A minibinder against a putative pre-16S rRNA nuclease

An arginine projects from a helix of this putative pre-16S rRNA nuclease from Gammaproteobacteria, beside a largely hydrophobic surface. The starting binder met it with two acids on helix 1, laid helix 2 across that surface, and reached several lysines and tyrosines with helix 3. All structures and outcomes here were inferred from computational predictions, and none was measured.

Target sequence: MPEIKTVIGFDFGSKYIGVAVGQISPSLAQPLTSLTVKNGELPWEEIEQLLEIWSPDALVVGIPLNMDGTKQSITYLAQDFLMQLKNRFQLPVFPVDERLTTVEARSRLFAVGGYKALKKKSIDSIAAQLIVEMWLENQ

Starting binder: SLEIVQKEVEKDKEYIKSIKDKGINLSLEEFRDNMADMMLIFLVLVKFNMPVDEDELYDAADKAVDIIENTKDQDEMADKLIKLQEDFLKKYQ

This is the structural model for those sequences.
């Protein structure tokens, strides 16, 4: 099994993709940016640049599901995004069930700089941070 | 689910009430920071729990910023932000 030290996590959306970075030891996640999906085209050049900067050992993708576990249309697009990441970058890519990230939002987001996040469309990158944090908690 | 987010709105109301009941005298700047954190948490929970249109999410964020920046009375600011949360959720009932 390859040793994983650093990950990049994604909050996939049809219009915006939130990005965060995480490390296992010490366990820490940080929001990075929100990327724009233009005309249905995924921002592969920007993603590649982030991977060059951070050199992650693995990638993490949030998978949105209905609360009963059934799939929405966006679920299939997120799964397709996950597969495209795997094919393009030859890295392990792990899904995270987004239903499980709500439990800690309040404690993690207090005093994080909510005003700036609201103004700069940083909600997606903060969502990606929570996705990474959930993945880290299971390592 | 809508119910999870509705419960969080009730927690936001309780949080605002607790500030008043404890006699915590926040400066306007401190109160704005707290309200911005409250609204961020709300929108993240909406994003994770509801099939929200991403444009509507950011429209709500813009409205929240407008309220926070343009309301000087803390009670009025809190009331407007809670109403924004509730009005947003009505679209999904």

Each mutant was made from, and compared with, the parent sequence, meaning the best design up to that point. All substitutions were in the binder.

1. E8Y with L40Y appeared severely detrimental to predicted binding. Binder E8 had formed a salt bridge with target R106, and L40 had rested against target V112, G114 and A117. The mutant could not be placed reliably, so lost charge pairing and crowding were only possible explanations.

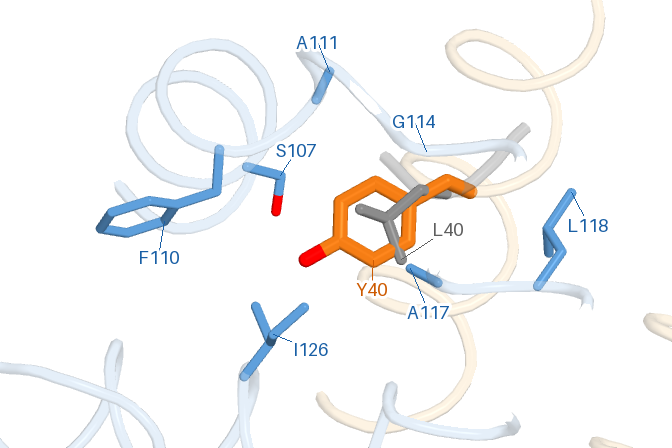
L40Y near target G114, A117 and L118, with the old side chain gray, the new one orange and target residues blue. Throughout, dashed lines are the polar contacts of just the one model drawn; the discussion ignores those that don't recur across predictions.

2. The L40V, A61K mutant's predicted engagement remained about steady. Valine kept target V112 and reached L118 and I126, preserving a hydrophobic contact. Lysine, replacing an alanine that had only grazed the surface, hydrogen bonded to the backbone of target L118. Neither substitution was kept.

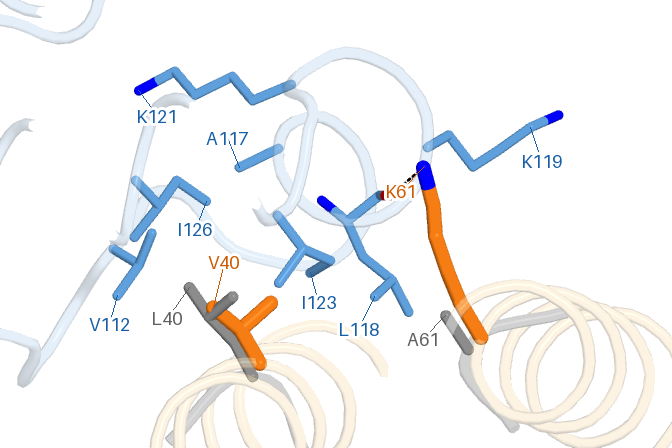
L40V and A61K with target V112, L118 and I126.

3. With K47N and Y58W, affinity was expected to fall sharply. Binder K47 had paired with target D11 and D124, while Y58 had hydrogen bonded to target D124. No dependable pose emerged, but losing both the positive charge and the hydroxyl may have left those acids poorly satisfied.

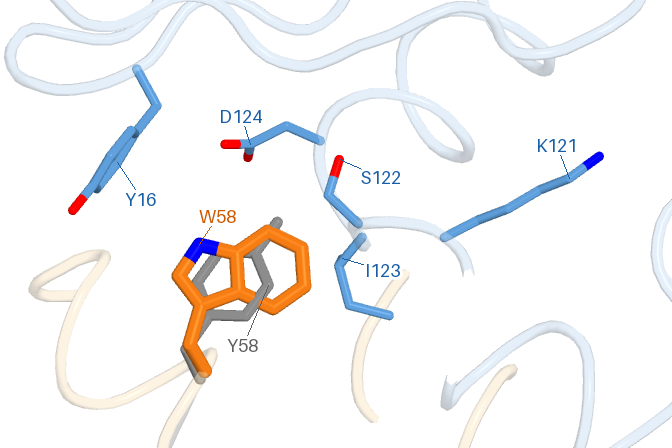
Y58W with target Y16, K121 and D124.

4. The binder bearing D37E and Y58F underperformed the parent sequence in the prediction. Glutamate lay against target F110, giving up the hydrogen bond to the G114 backbone. Phenylalanine still touched target Y16 and K121 but made none of tyrosine's hydrogen bonds. Either loss could have mattered.

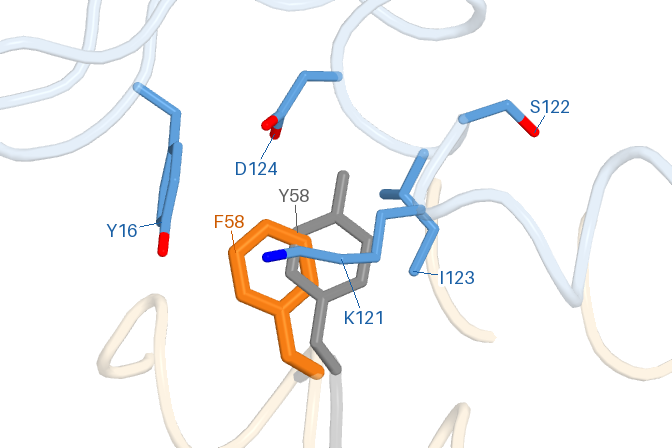
Y58F with target Y16, K121 and D124.

5. Against the parent sequence, L40N, N49H, E54Q and V65E were predicted to give a poorer binder. The pose shifted. Binder Q54 lacked the glutamate's hydrogen bonds to target S14 and K15, E65 only brushed target L118, and H49 stayed peripheral. Binder N40 put an amide against target L118 and I126, probably a poor match for their hydrocarbon side chains.

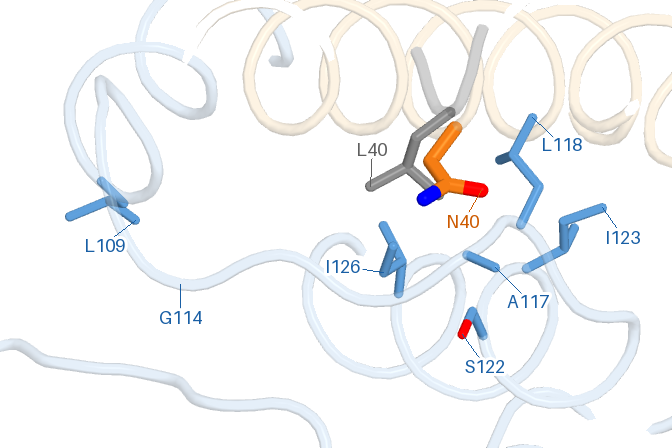
L40N with target L109, L118 and I126.

6. L40V with Y58W appeared detrimental to modelled binding. Valine again met target L118 and I126, while tryptophan touched target Y16 and K121 without bonding to D124. Since L40V had been tolerated in mutant 2, suspicion fell on the loss of tyrosine, though neither substitution was tested alone.

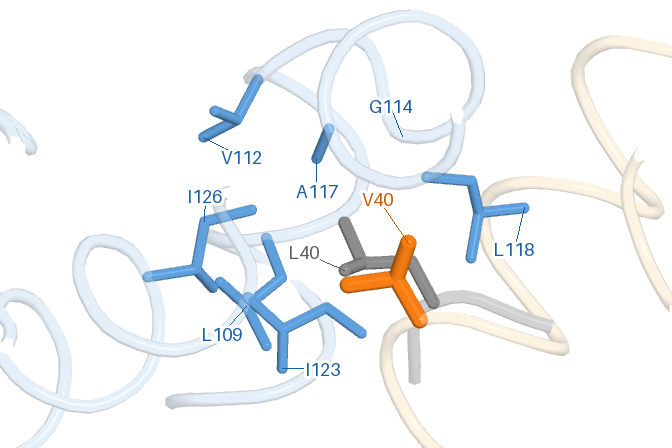
L40V with target G114, L118 and I126.

7. Predicted engagement faded greatly with K11R, D37L, F48W and E54K. Binder R11 brought positive charge near target R106, L37 could not bond to the target G114 backbone, and K54 lost the hydrogen bonds to target S14 and K15. Binder W48 gained a bond to target D11 but lost T101 and I131. Repulsion and missing polar contacts plausibly added up.

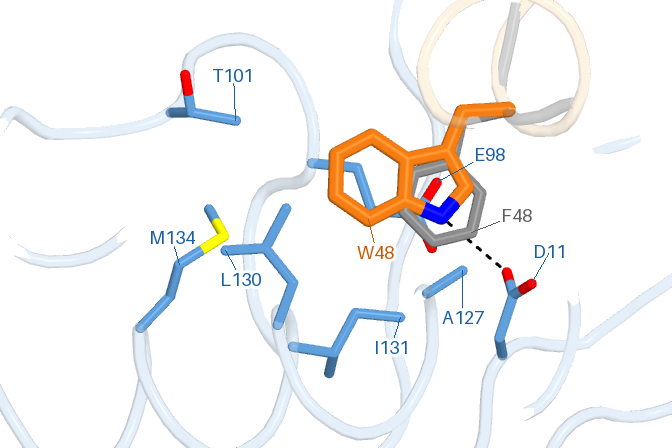
F48W with target D11, E98 and L130, the old binder laid onto the new pose.

8. With I41D and I68L, affinity was expected to decrease. Leucine kept isoleucine's contact with target Y115. Aspartate, however, left target R106 for F110 and the A111 backbone, and both of helix 1's salt bridges to that arginine disappeared. A charge against hydrophobic target L109 may have unsettled this region.

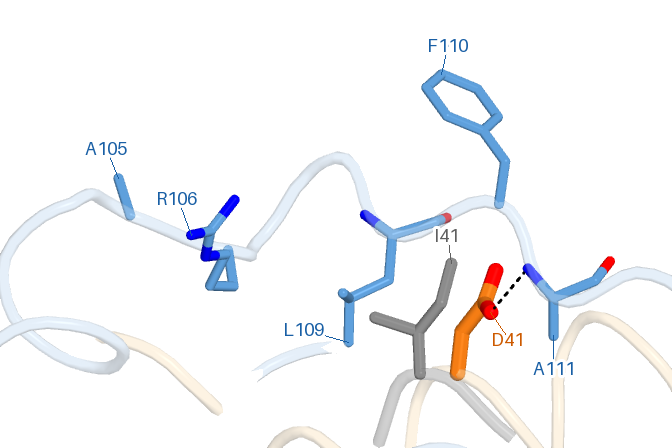
I41D with target R106, L109, F110 and A111.

9. The binder bearing L40F and I68V was predicted to underperform the parent sequence. Phenylalanine spread across target V112, L118, S122, I123 and I126, and valine still met target Y115. These contacts did not explain the decline.

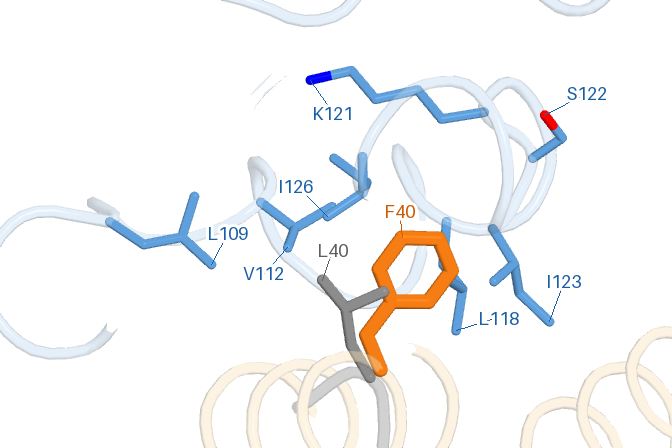
L40F with target V112, L118, I123 and I126.

10. Against the parent sequence, D12A, L40R, F48Y and Y58F were predicted to leave a much poorer binder, with no trustworthy pose. They removed an acid facing target R106 and a hydroxyl near target D124, and added polar groups where the parent had touched target V112 and L130. Any of these could have contributed.

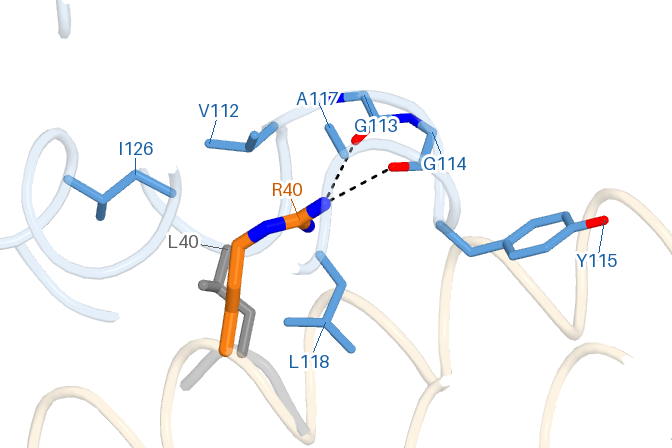
L40R with target V112, G114 and L118.

11. F48N with N49R appeared harmful to predicted binding. Phenylalanine had nestled among target E98, T101, A127, L130 and I131, whereas asparagine offered only a hydrogen bond to the E98 backbone. Arginine reached target M67 and the L100 backbone, apparently too little to make up for the ring.

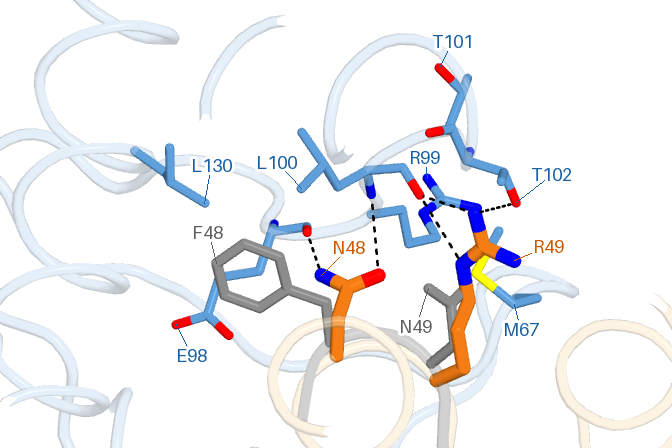
F48N and N49R with target M67, E98, L100 and L130.

12. The K7E, D37N mutant's predicted engagement intensified. Asparagine kept the hydrogen bond to the target G114 backbone and added contact with F110. A neutral amide, able to both donate and accept, may suit this stretch better than a carboxylate. Binder position 7 had no consistent contact before or after, though a longer-range charge effect was possible. Both substitutions entered the parent sequence.

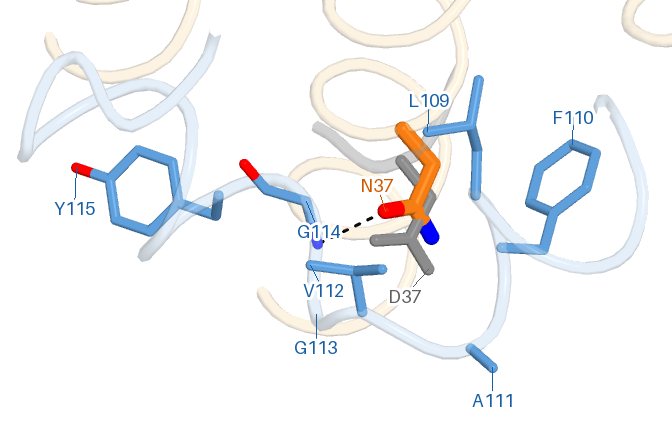
D37N with target L109, F110 and G114.

13. With K11E and P51D, affinity was expected to increase. Proline had scarcely reached target Q72, but aspartate bonded to it through the backbone and also to target S73. Binder position 11 remained at the fringe of target R106, where reversing its charge probably eased repulsion. Meanwhile binder N37 moved its backbone partner from target G114 to L109. Both substitutions were carried forward.

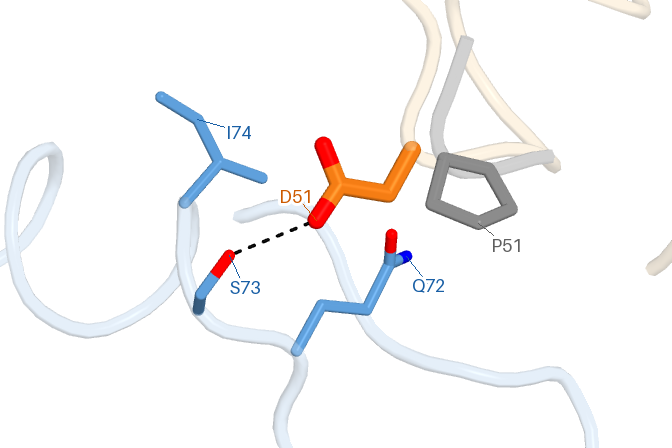
P51D with target Q72, S73 and I74.

14. The binder bearing L43Y, Y58L, A61P and V65I fell far below the parent sequence in the prediction and could not be positioned with confidence. Leucine could not reproduce tyrosine's hydrogen bond to target D124, and proline may have distorted helix 3. The larger side chains at binder positions 43 and 65 might also have crowded target L118.

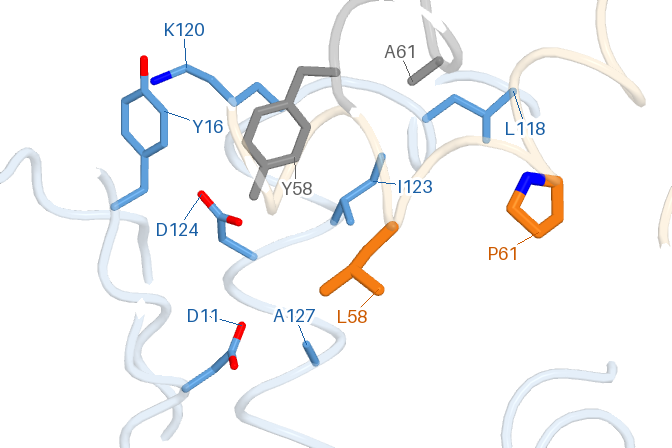
Y58L and A61P with target Y16, L118 and D124, the mutant laid onto the earlier design's pose.

15. Against the parent sequence, E8F, A36G, I41T and A61Q were predicted to make a better binder. Phenylalanine exchanged a salt bridge for packing against target T102 and R106, and binder E11 now paired with that arginine. Glutamine reached the target backbone at L118 and K121, making hydrogen bonds unavailable to alanine. Threonine kept target R106 and L109 and added A105, while glycine largely withdrew from target G114 and Y115. All four were kept, their contributions unresolved.

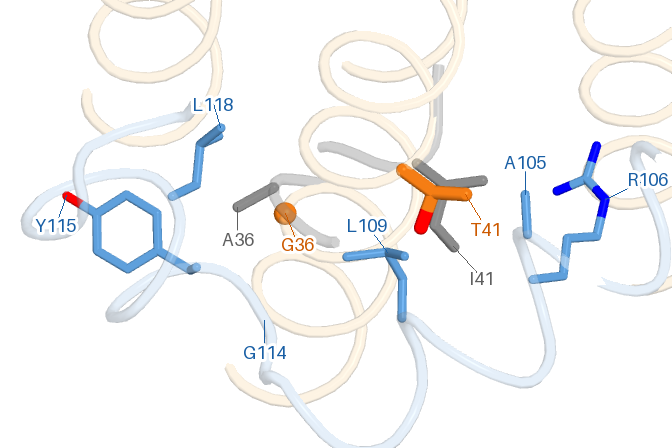
I41T and A36G with target A105, R106, L109, G114 and Y115.

16. D55W with V65Y appeared strongly detrimental to computed binding. Aspartate had formed a salt bridge with target K15 and a hydrogen bond with Y16, while tryptophan found no lasting partner. Tyrosine kept target L118 and K119 and added Y115, but contacts along helix 2 rearranged. Both the polar losses and the extra bulk were plausible causes.

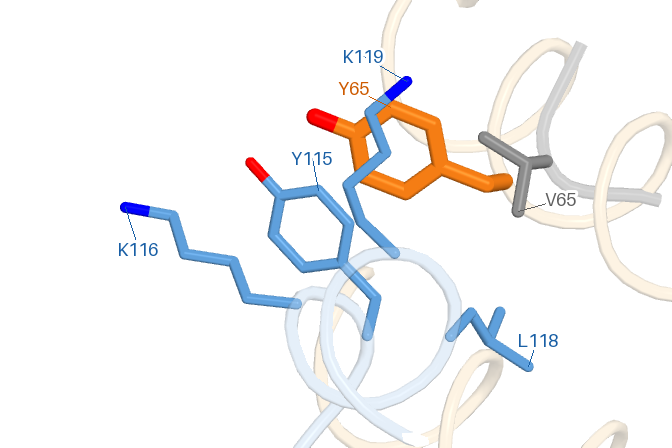
V65Y with target Y115, L118 and K119.

17. The N49R, D55N mutant's predicted engagement held roughly steady. Arginine settled against target M67 and R99 from a previously marginal position. Binder N55 lost the salt bridge to target K15 but kept the bond to Y16, suggesting that the bridge was dispensable or that arginine compensated. The parent sequence stayed unchanged.

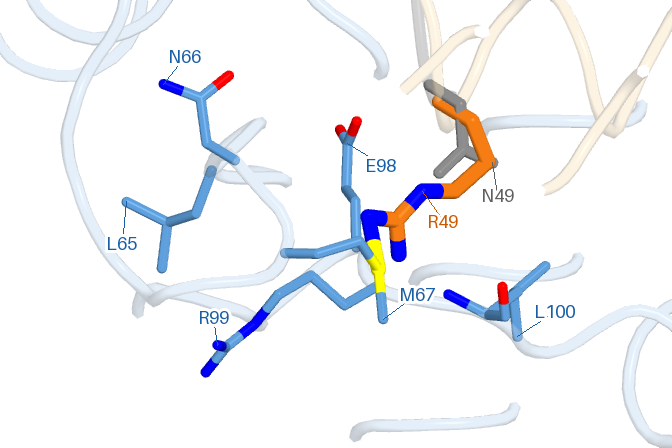
N49R with target M67, R99 and L100.

18. With E7T, F8D, N37Q and Q61E, affinity was expected to drop. Binder T7 lost contact with target T102, and Q37 kept the bond to the target L109 backbone but lost that to G113. Binder E61, lacking a side-chain donor, gave up the target L118 and K121 backbone bonds. A salt bridge from binder D8 to target R106 apparently did not compensate.

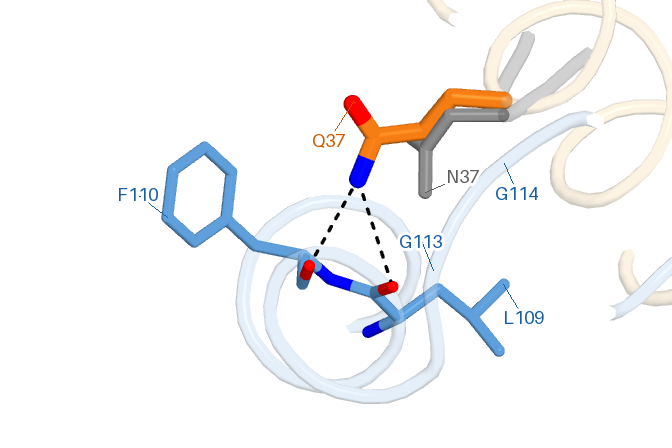
N37Q with target L109, G113 and G114.

The best design was mutant 15, carrying K7E, E8F, K11E, A36G, D37N, I41T, P51D and A61Q. It was predicted to bind far better than the starting binder, with a confidently modelled interface.

Final binder: SLEIVQEFVEEDKEYIKSIKDKGINLSLEEFRDNMGNMMLTFLVLVKFNMDVDEDELYDAQDKAVDIIENTKDQDEMADKLIKLQEDFLKKYQ

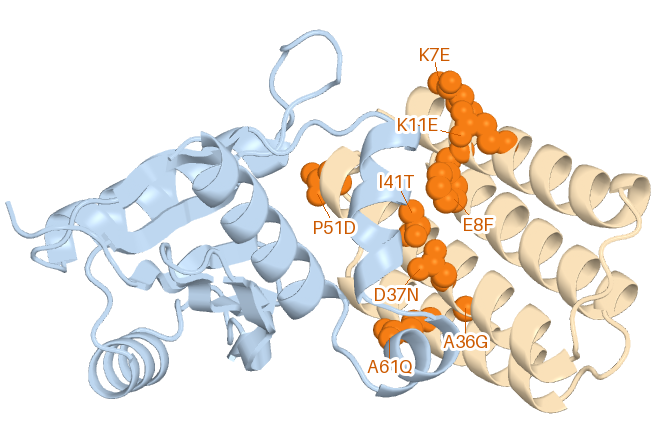
The final complex, with the target pale blue, the binder pale orange and side chains that differ from the start as orange spheres.

The predictions favored a hydrophobic center on helix 2, with phenylalanine at binder position 48 against target A127, L130 and I131, and a modest aliphatic side chain at 40 against target V112 and L118. Around it, the best design kept lysine at 47 and tyrosine at 58 for target D124, glutamate at 54 for target S14 and K15, and a small polar residue at 55 for target Y16.

The predicted gains, all made in combinations, came with acids at binder positions 11 and 12 and a ring at 8 around target R106, amides at 37 and 61 for the target backbone, and aspartate at 51. The predictions disfavored mutants that replaced binder Y58, F48 or E54, put aromatic or polar residues at 40, placed an acid at 41, or introduced proline or new bulky rings into helix 3.